# Substitutions in a minibinder against a Drosophila SKP1 protein

The target is the SKP1 component POZ domain-containing protein from Drosophila, or possibly one domain of it.

Target sequence: MSHQPEMLQMRTSDGVVFDVSLKVAQQMGLTHNWLQTEHGELRSSDDDDANIMPLDRVSSEIFKLVLNWCHAIQASGQPADPKSKLQQERTIFKNILGESNPSDSTIFELIMAADYLNIEGLLEAGTQHVADVINGCDSVEAIRVRFNIMYDGEMDH

Starting binder sequence: RPRRIFELEGVRFSELAGSERYEYAIFFVEHEGVPYFLLMNARKRKARLVRADTGEEVELPARTERVVAYIRR

This is the structural model for those sequences.
Amino acid sequence: MSHQPEMLQMRTSDGVVFDVSLKVAQQMGLTHNWLQTEHGELRSSDDDDANIMPLDRVSSEIFKLVLNWCHAIQASGQPADPKSKLQQERTIFKNILGESNPSDSTIFELIMAADYLNIEGLLEAGTQHVADVINGCDSVEAIRVRFNIMYDGEMDH
Amino acid sequence: RPRRIFELEGVRFSELAGSERYEYAIFFVEHEGVPYFLLMNARKRKARLVRADTGEEVELPARTERVVAYIRR
């Protein structure tokens, strides 16, 4: 039985430590930066916390959604072309929200977390989701109502 | 904190979301009838402009650095 490190430990901003497979972790560009430093190499075993990758900006609640995205991407077959990839990613994004009550704030936080972690597919899926909501609006005024965007009465009328 | 709303060179910027923790803000911008998202990553000093009706990322106009500087405050 091998105990070689195919898992990475990550600590969220609220202190929760997650065990993340190396394959899932490598979907996050931030992991690449971590592993390029001596943080990813063998270190003395007398400092266990030195091997935990810090995720200083991401809460455990949001990170669970990020991991659901990464697992779903890993479980999916390779798309045949870029258009199929985009559709697969849009579908996965909607599915991860189905396990939680999707609010606008959750969607925007996922966009921010994706940019922080450097997960380009998640970032694109998040912005596409908000664009889809906007396309469901009949006018710019409906968009402003939908997102609670208030006029500065002095500027617009 | 209250959402930021400002006007710069005739273009109105309305904050959809912001986070001090991420050092990030997302704005809705309408210019000449076209809706946009402006994704302001202050931590990385980067901005992305996305057409809000298509989801397509577009190039930032040459004047965008003034907008970035204003929004960072």

All structures and binding outcomes here are computed predictions, and none comes from an experiment.

## Step 1: F28->R

Binder F28, on strand 3, rests against target I143 and I149. Can arginine take its place?

Result: Computed binding goes down sharply, and no reliable pose emerges. Burying a charge among these isoleucines is probably too costly.

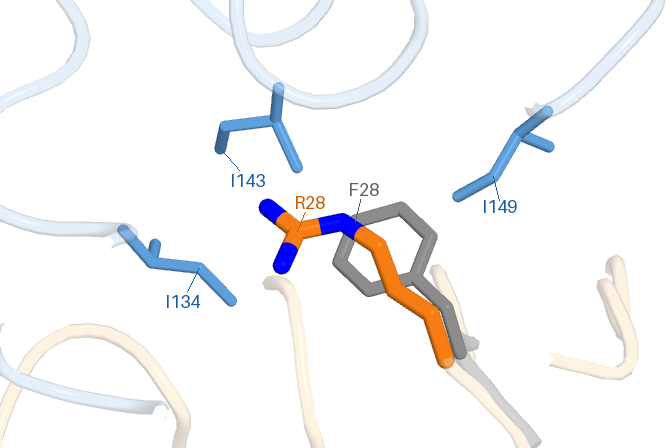
F28->R laid onto the earlier pose, with the old side chain gray, the new one orange and target I134, I143 and I149 blue. Here and below, any dashes link polar atoms that lie close in one sampled model; the text follows the consensus of the predictions, so the two can differ.

## Step 2: S14->D

On strand 2, binder S14 also touches target I149. What does aspartate do here?

Result: The variant is predicted to bind far worse and cannot be placed with confidence. A carboxylate likely sheds water beside I149 without enough compensation.

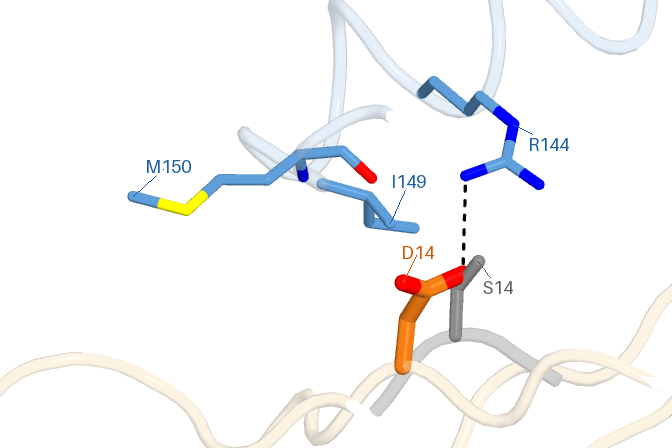
S14->D with target R144, I149 and M150.

## Step 3: F28->W

Suppose binder F28, against target I143 and I149, stays aromatic but grows. How does tryptophan fare?

Result: The substitution is predicted to be very damaging. W28 adds target I134, but binder S14 loses target I149 and binder L16 loses target F147. The larger ring may wedge its neighbours away.

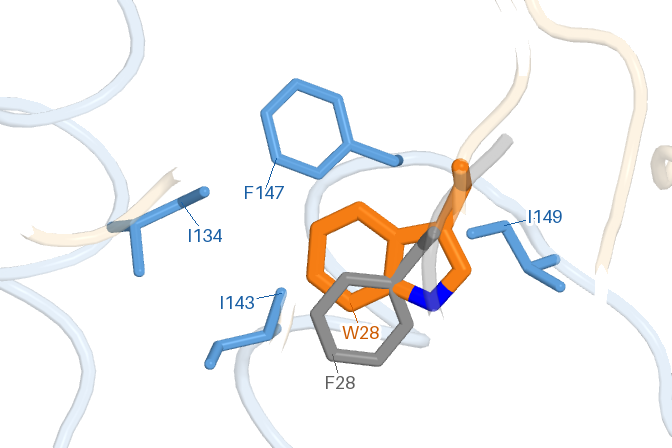
F28->W with target I134, I143, F147 and I149.

## Step 4: R43->K

Binder loop residue R43 lies against target Y116, near the like charge of target R57. Is lysine an equivalent?

Result: Computed binding goes down. K43 touches R57 instead of Y116, and binder K44 loses its hydrogen bond to target N118. Lysine seems to keep the repulsion while giving up the aromatic contact.

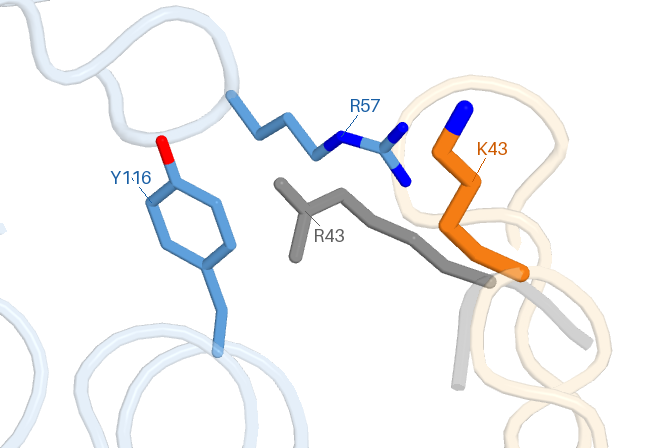
R43->K with target R57 and Y116.

## Step 5: E30->G

Binder E30, on strand 3, leans on target V140. What happens without its side chain?

Result: Glycine is expected to reduce affinity greatly, and the pose becomes uncertain. It offers V140 little surface, and its flexibility may also loosen the strand.

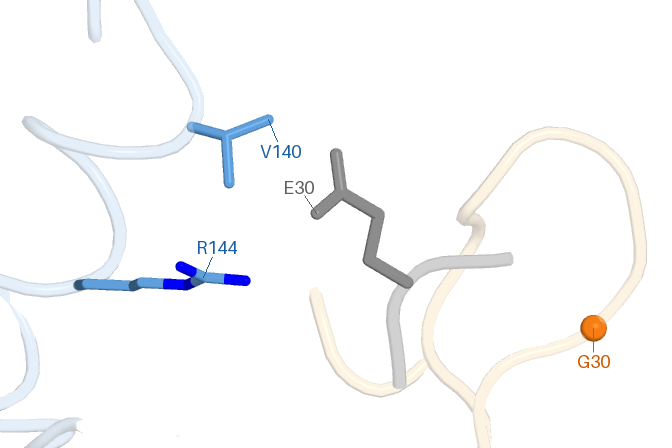
E30->G laid onto the earlier pose, with target V140 and R144.

## Step 6: Y22->N

Binder loop residue Y22 hydrogen-bonds to the backbone of target R57 and nestles among target R57, V58, E109, M112, A113 and Y116. Can asparagine serve?

Result: Predicted binding is far worse, with no dependable pose. Asparagine can form hydrogen bonds, but is probably too short and polar to fill this site.

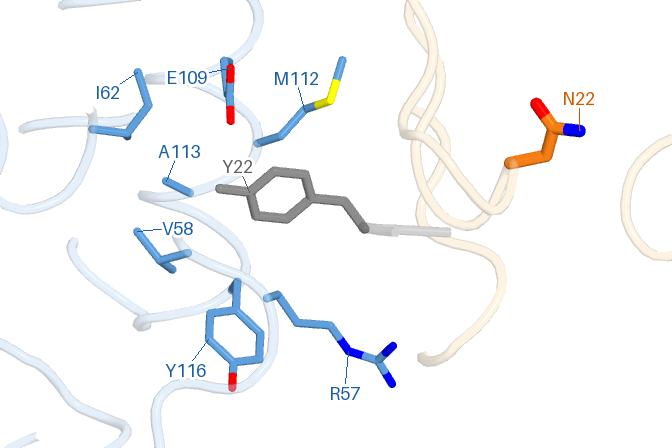
Y22->N laid onto the earlier pose, with target residues including R57, V58, M112 and Y116.

## Step 7: F37->L

On strand 4, binder F37 meets target helix residues V130, A131 and I134. What follows from trading the ring for leucine?

Result: Computed binding goes up substantially, and this variant replaces the starting design as the baseline. L37 keeps the same partners, while binder P35, V50 and A52 now reach target I134, T127 and A131, respectively. A smaller side chain probably lets the sheet settle closer to the helix.

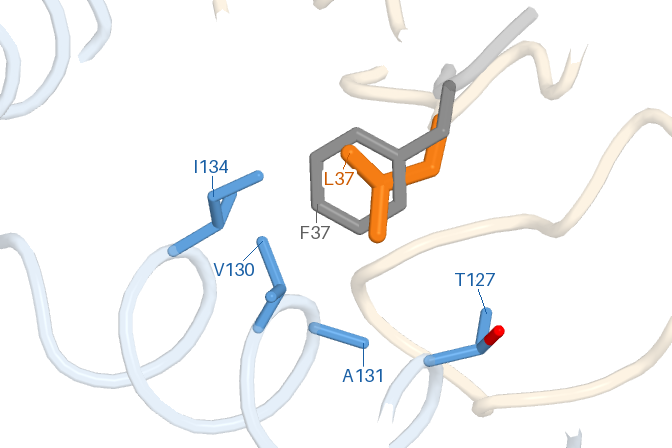
F37->L with target T127, V130, A131 and I134.

## Step 8: L16->A

Binder L16, on strand 2, sits among target F108, F147 and I149. How does a smaller side chain do here?

Result: Alanine is predicted to be severely damaging, leaving no trustworthy pose. Its methyl group likely leaves a gap in this hydrophobic cluster.

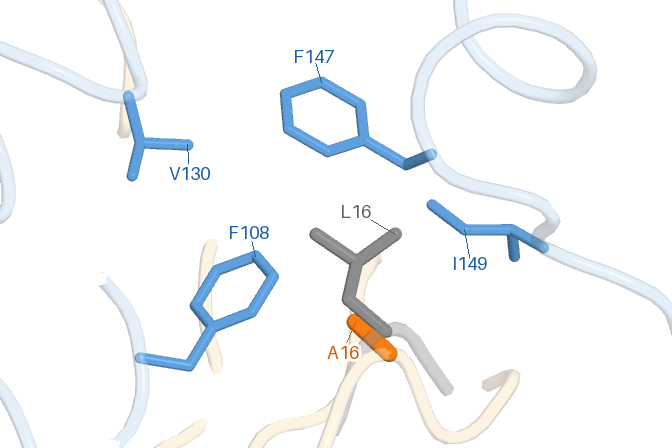
L16->A with target F108, V130, F147 and I149.

## Step 9: R21->E

Binder loop residue R21 touches and hydrogen-bonds to target R57, and forms a salt bridge with target E109. What if its charge is reversed?

Result: The variant is predicted to bind worse. E21 only grazes R57, the salt bridge disappears, and binder Y22 loses target E109 and A113. Repulsion from E109 may outweigh any attraction to R57.

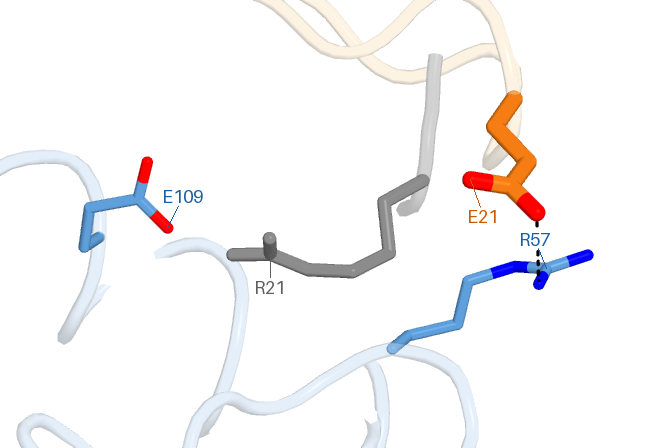
R21->E with target R57 and E109.

## Step 10: S19->V

Binder S19, on strand 2, touches target M112. Does a nonpolar valine suit that methionine?

Result: Computed binding goes down steeply. V19 still meets M112, but binder R21 loses its packing and hydrogen bonds with target R57. The branched side chain may displace the adjoining loop.

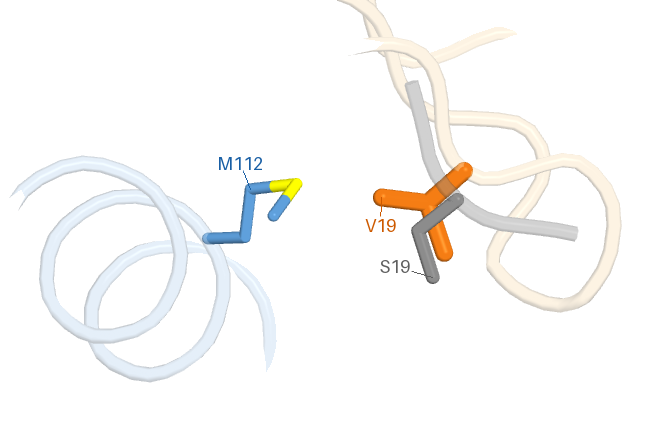
S19->V with target M112.

## Step 11: L37->V

Binder L37 contacts target V130, A131 and I134. What if this position shrinks again?

Result: Valine is predicted to be tolerated, with about the same binding, and the baseline keeps leucine. V37 exchanges target I134 for T127. Either aliphatic residue seems to fit this helix more easily than phenylalanine.

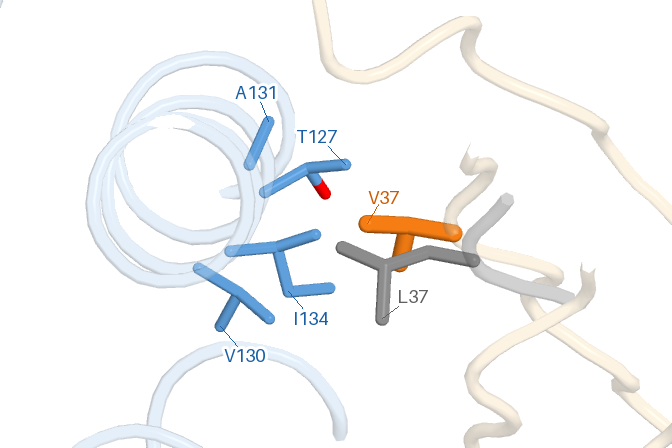
L37->V with target T127, V130, A131 and I134.

## Step 12: Y24->V

On strand 3, binder Y24 lies against target M112 and D115, hydrogen-bonding to the latter. How does valine compare?

Result: It is expected to reduce affinity. V24 keeps only M112, and binder R43 loses target Y116. The likely cost is the missing reach and hydroxyl that engaged D115.

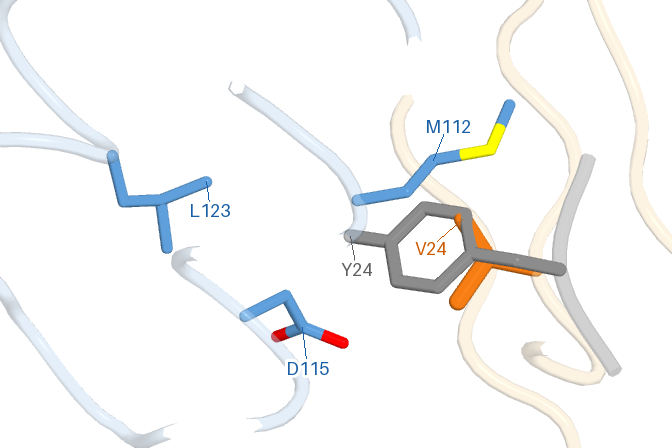
Y24->V with target M112, D115 and L123.

## Step 13: R43->W

Return to binder R43, against target Y116 and near target R57. What does a large, neutral ring do?

Result: Computed binding is essentially unchanged, so R43 stays. W43 touches both target residues. Taken with lysine, this suggests that a broad, flat group beside Y116 matters more than charge, although step 11 loses that contact without a clear penalty.

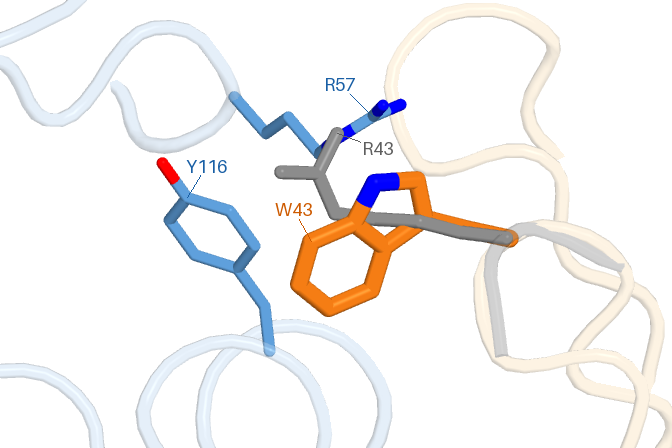
R43->W with target R57 and Y116.

## Step 14: P35->A

In the baseline, binder P35 on strand 4 touches target I134. Does it matter if alanine replaces it?

Result: Predicted binding holds about level, and the baseline retains proline. A35 only brushes I134, so this contact probably contributes little.

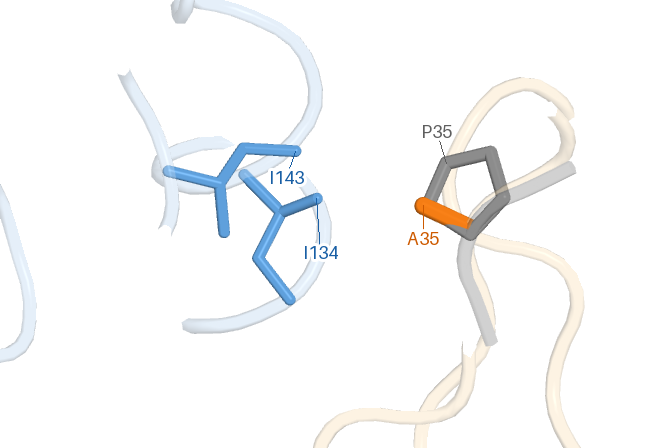
P35->A with target I134 and I143.

## Step 15: Y22->Q

Binder Y22 spans the target's R57 loop and the helix carrying M112 and Y116. Can glutamine, longer than asparagine, cover that distance?

Result: The variant is predicted to bind worse. Q22 makes no lasting target contact, and binder R21 loses its hydrogen bonds to target R57. Both amides point to the tyrosine as an anchor for this binder loop.

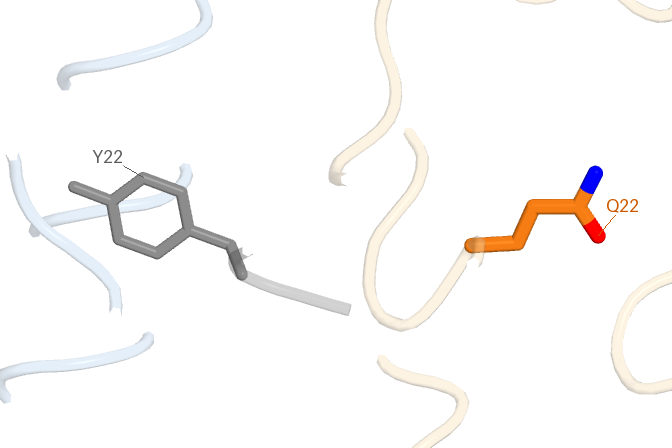
Y22->Q, with the old binder laid onto the new pose.

## Step 16: N41->F

Binder N41, on strand 4, hydrogen-bonds to target D115. What comes of offering a phenyl ring instead?

Result: The substitution is expected to reduce affinity markedly. F41 presses against target M112 and D115, but the hydrogen bond goes, as do those between binder R21 and target R57. The ring may both deprive D115 of a polar partner and crowd the binder loop.

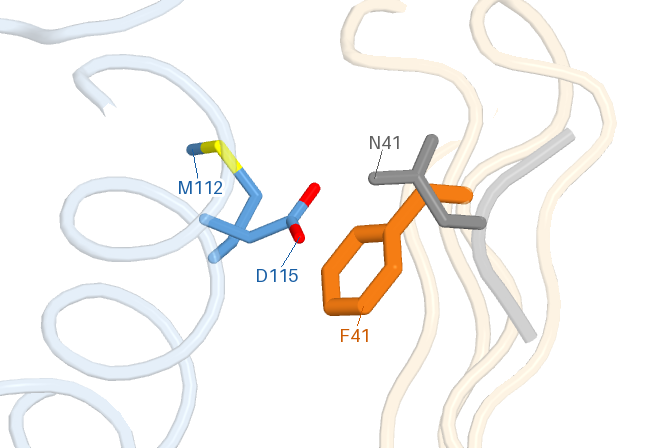
N41->F with target M112 and D115.

## Step 17: E30->R

Consider binder E30 against target V140 again. Will a long side chain of opposite charge do?

Result: Arginine is predicted to be highly damaging, and no convincing pose is found. Repulsion from nearby target R144 is possible, and a lost attraction would also fit the glycine result, but the contacts do not establish this.

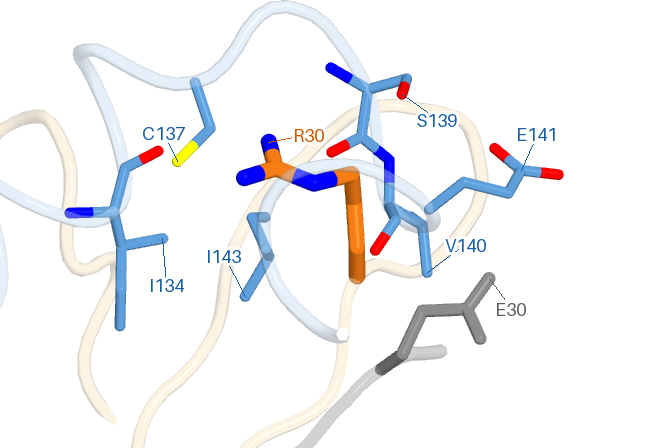
E30->R laid onto the earlier pose, with target residues including V140, E141 and I143.

## Step 18: E57->V

Binder E57, on strand 6, has no stable target contact in the baseline. Does valine make a difference there?

Result: The substitution is expected to enhance affinity and joins the baseline. V57 only skims target Q128, while binder L37 gains target T127 and binder L39 gains target I111. Its own contact explains little. Valine may steady the strand, or remove some repulsion from target E120, which lies near binder E57 in the starting design.

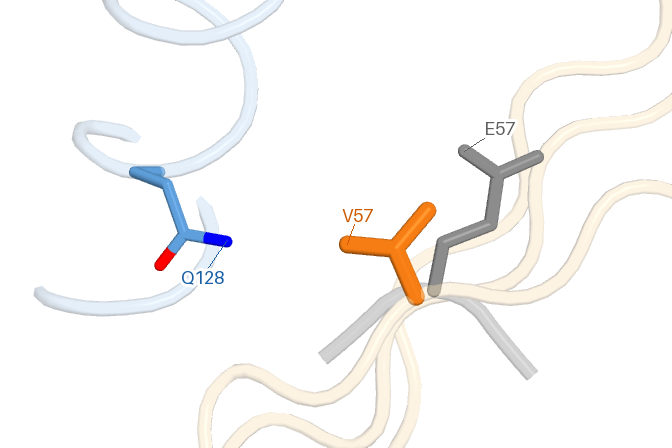
E57->V with target Q128.

## The resulting design and what the target wants

The best design of the series carries F37->L + E57->V and is predicted to bind far better than the start.

Final binder sequence: RPRRIFELEGVRFSELAGSERYEYAIFFVEHEGVPYLLLMNARKRKARLVRADTGEVVELPARTERVVAYIRR

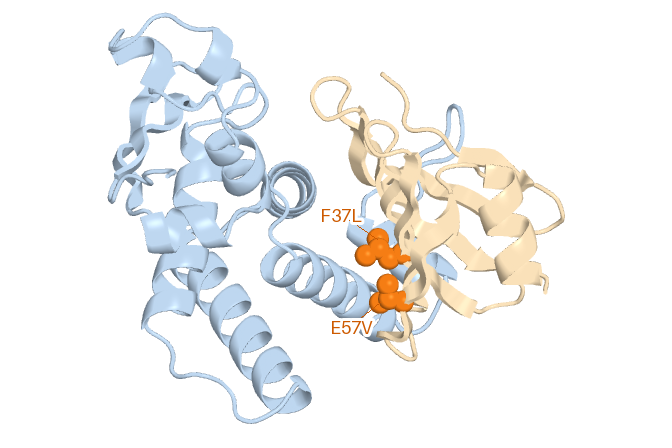
The whole final complex, with the target pale blue, the binder pale orange and the side chains of F37->L + E57->V as orange spheres.

The predictions favor a sheet whose hydrophobic side chains are closely sized to the target. Binder L16 should fill the space among target F108, F147 and I149. Binder position 28 prefers phenylalanine to tryptophan or arginine against target I143 and I149, while position 37 prefers leucine or valine to phenylalanine against target V130 and A131.

Around target R57, E109 and M112, the predictions favor binder Y22 and R21, with a small serine at 19. Target D115 is best served by hydrogen-bonding partners, binder Y24 and N41. Elsewhere on the binder, glutamate is preferred at 30 and valine at 57, while 35 accepts proline or alanine and 43 accepts arginine or tryptophan more readily than lysine.

The changes to avoid, by these predictions, are new charges beside target I149, charge reversals at binder 21 or 30, shorter side chains at 16, 22, 24 or 30, and extra bulk at 19, 28 or 41.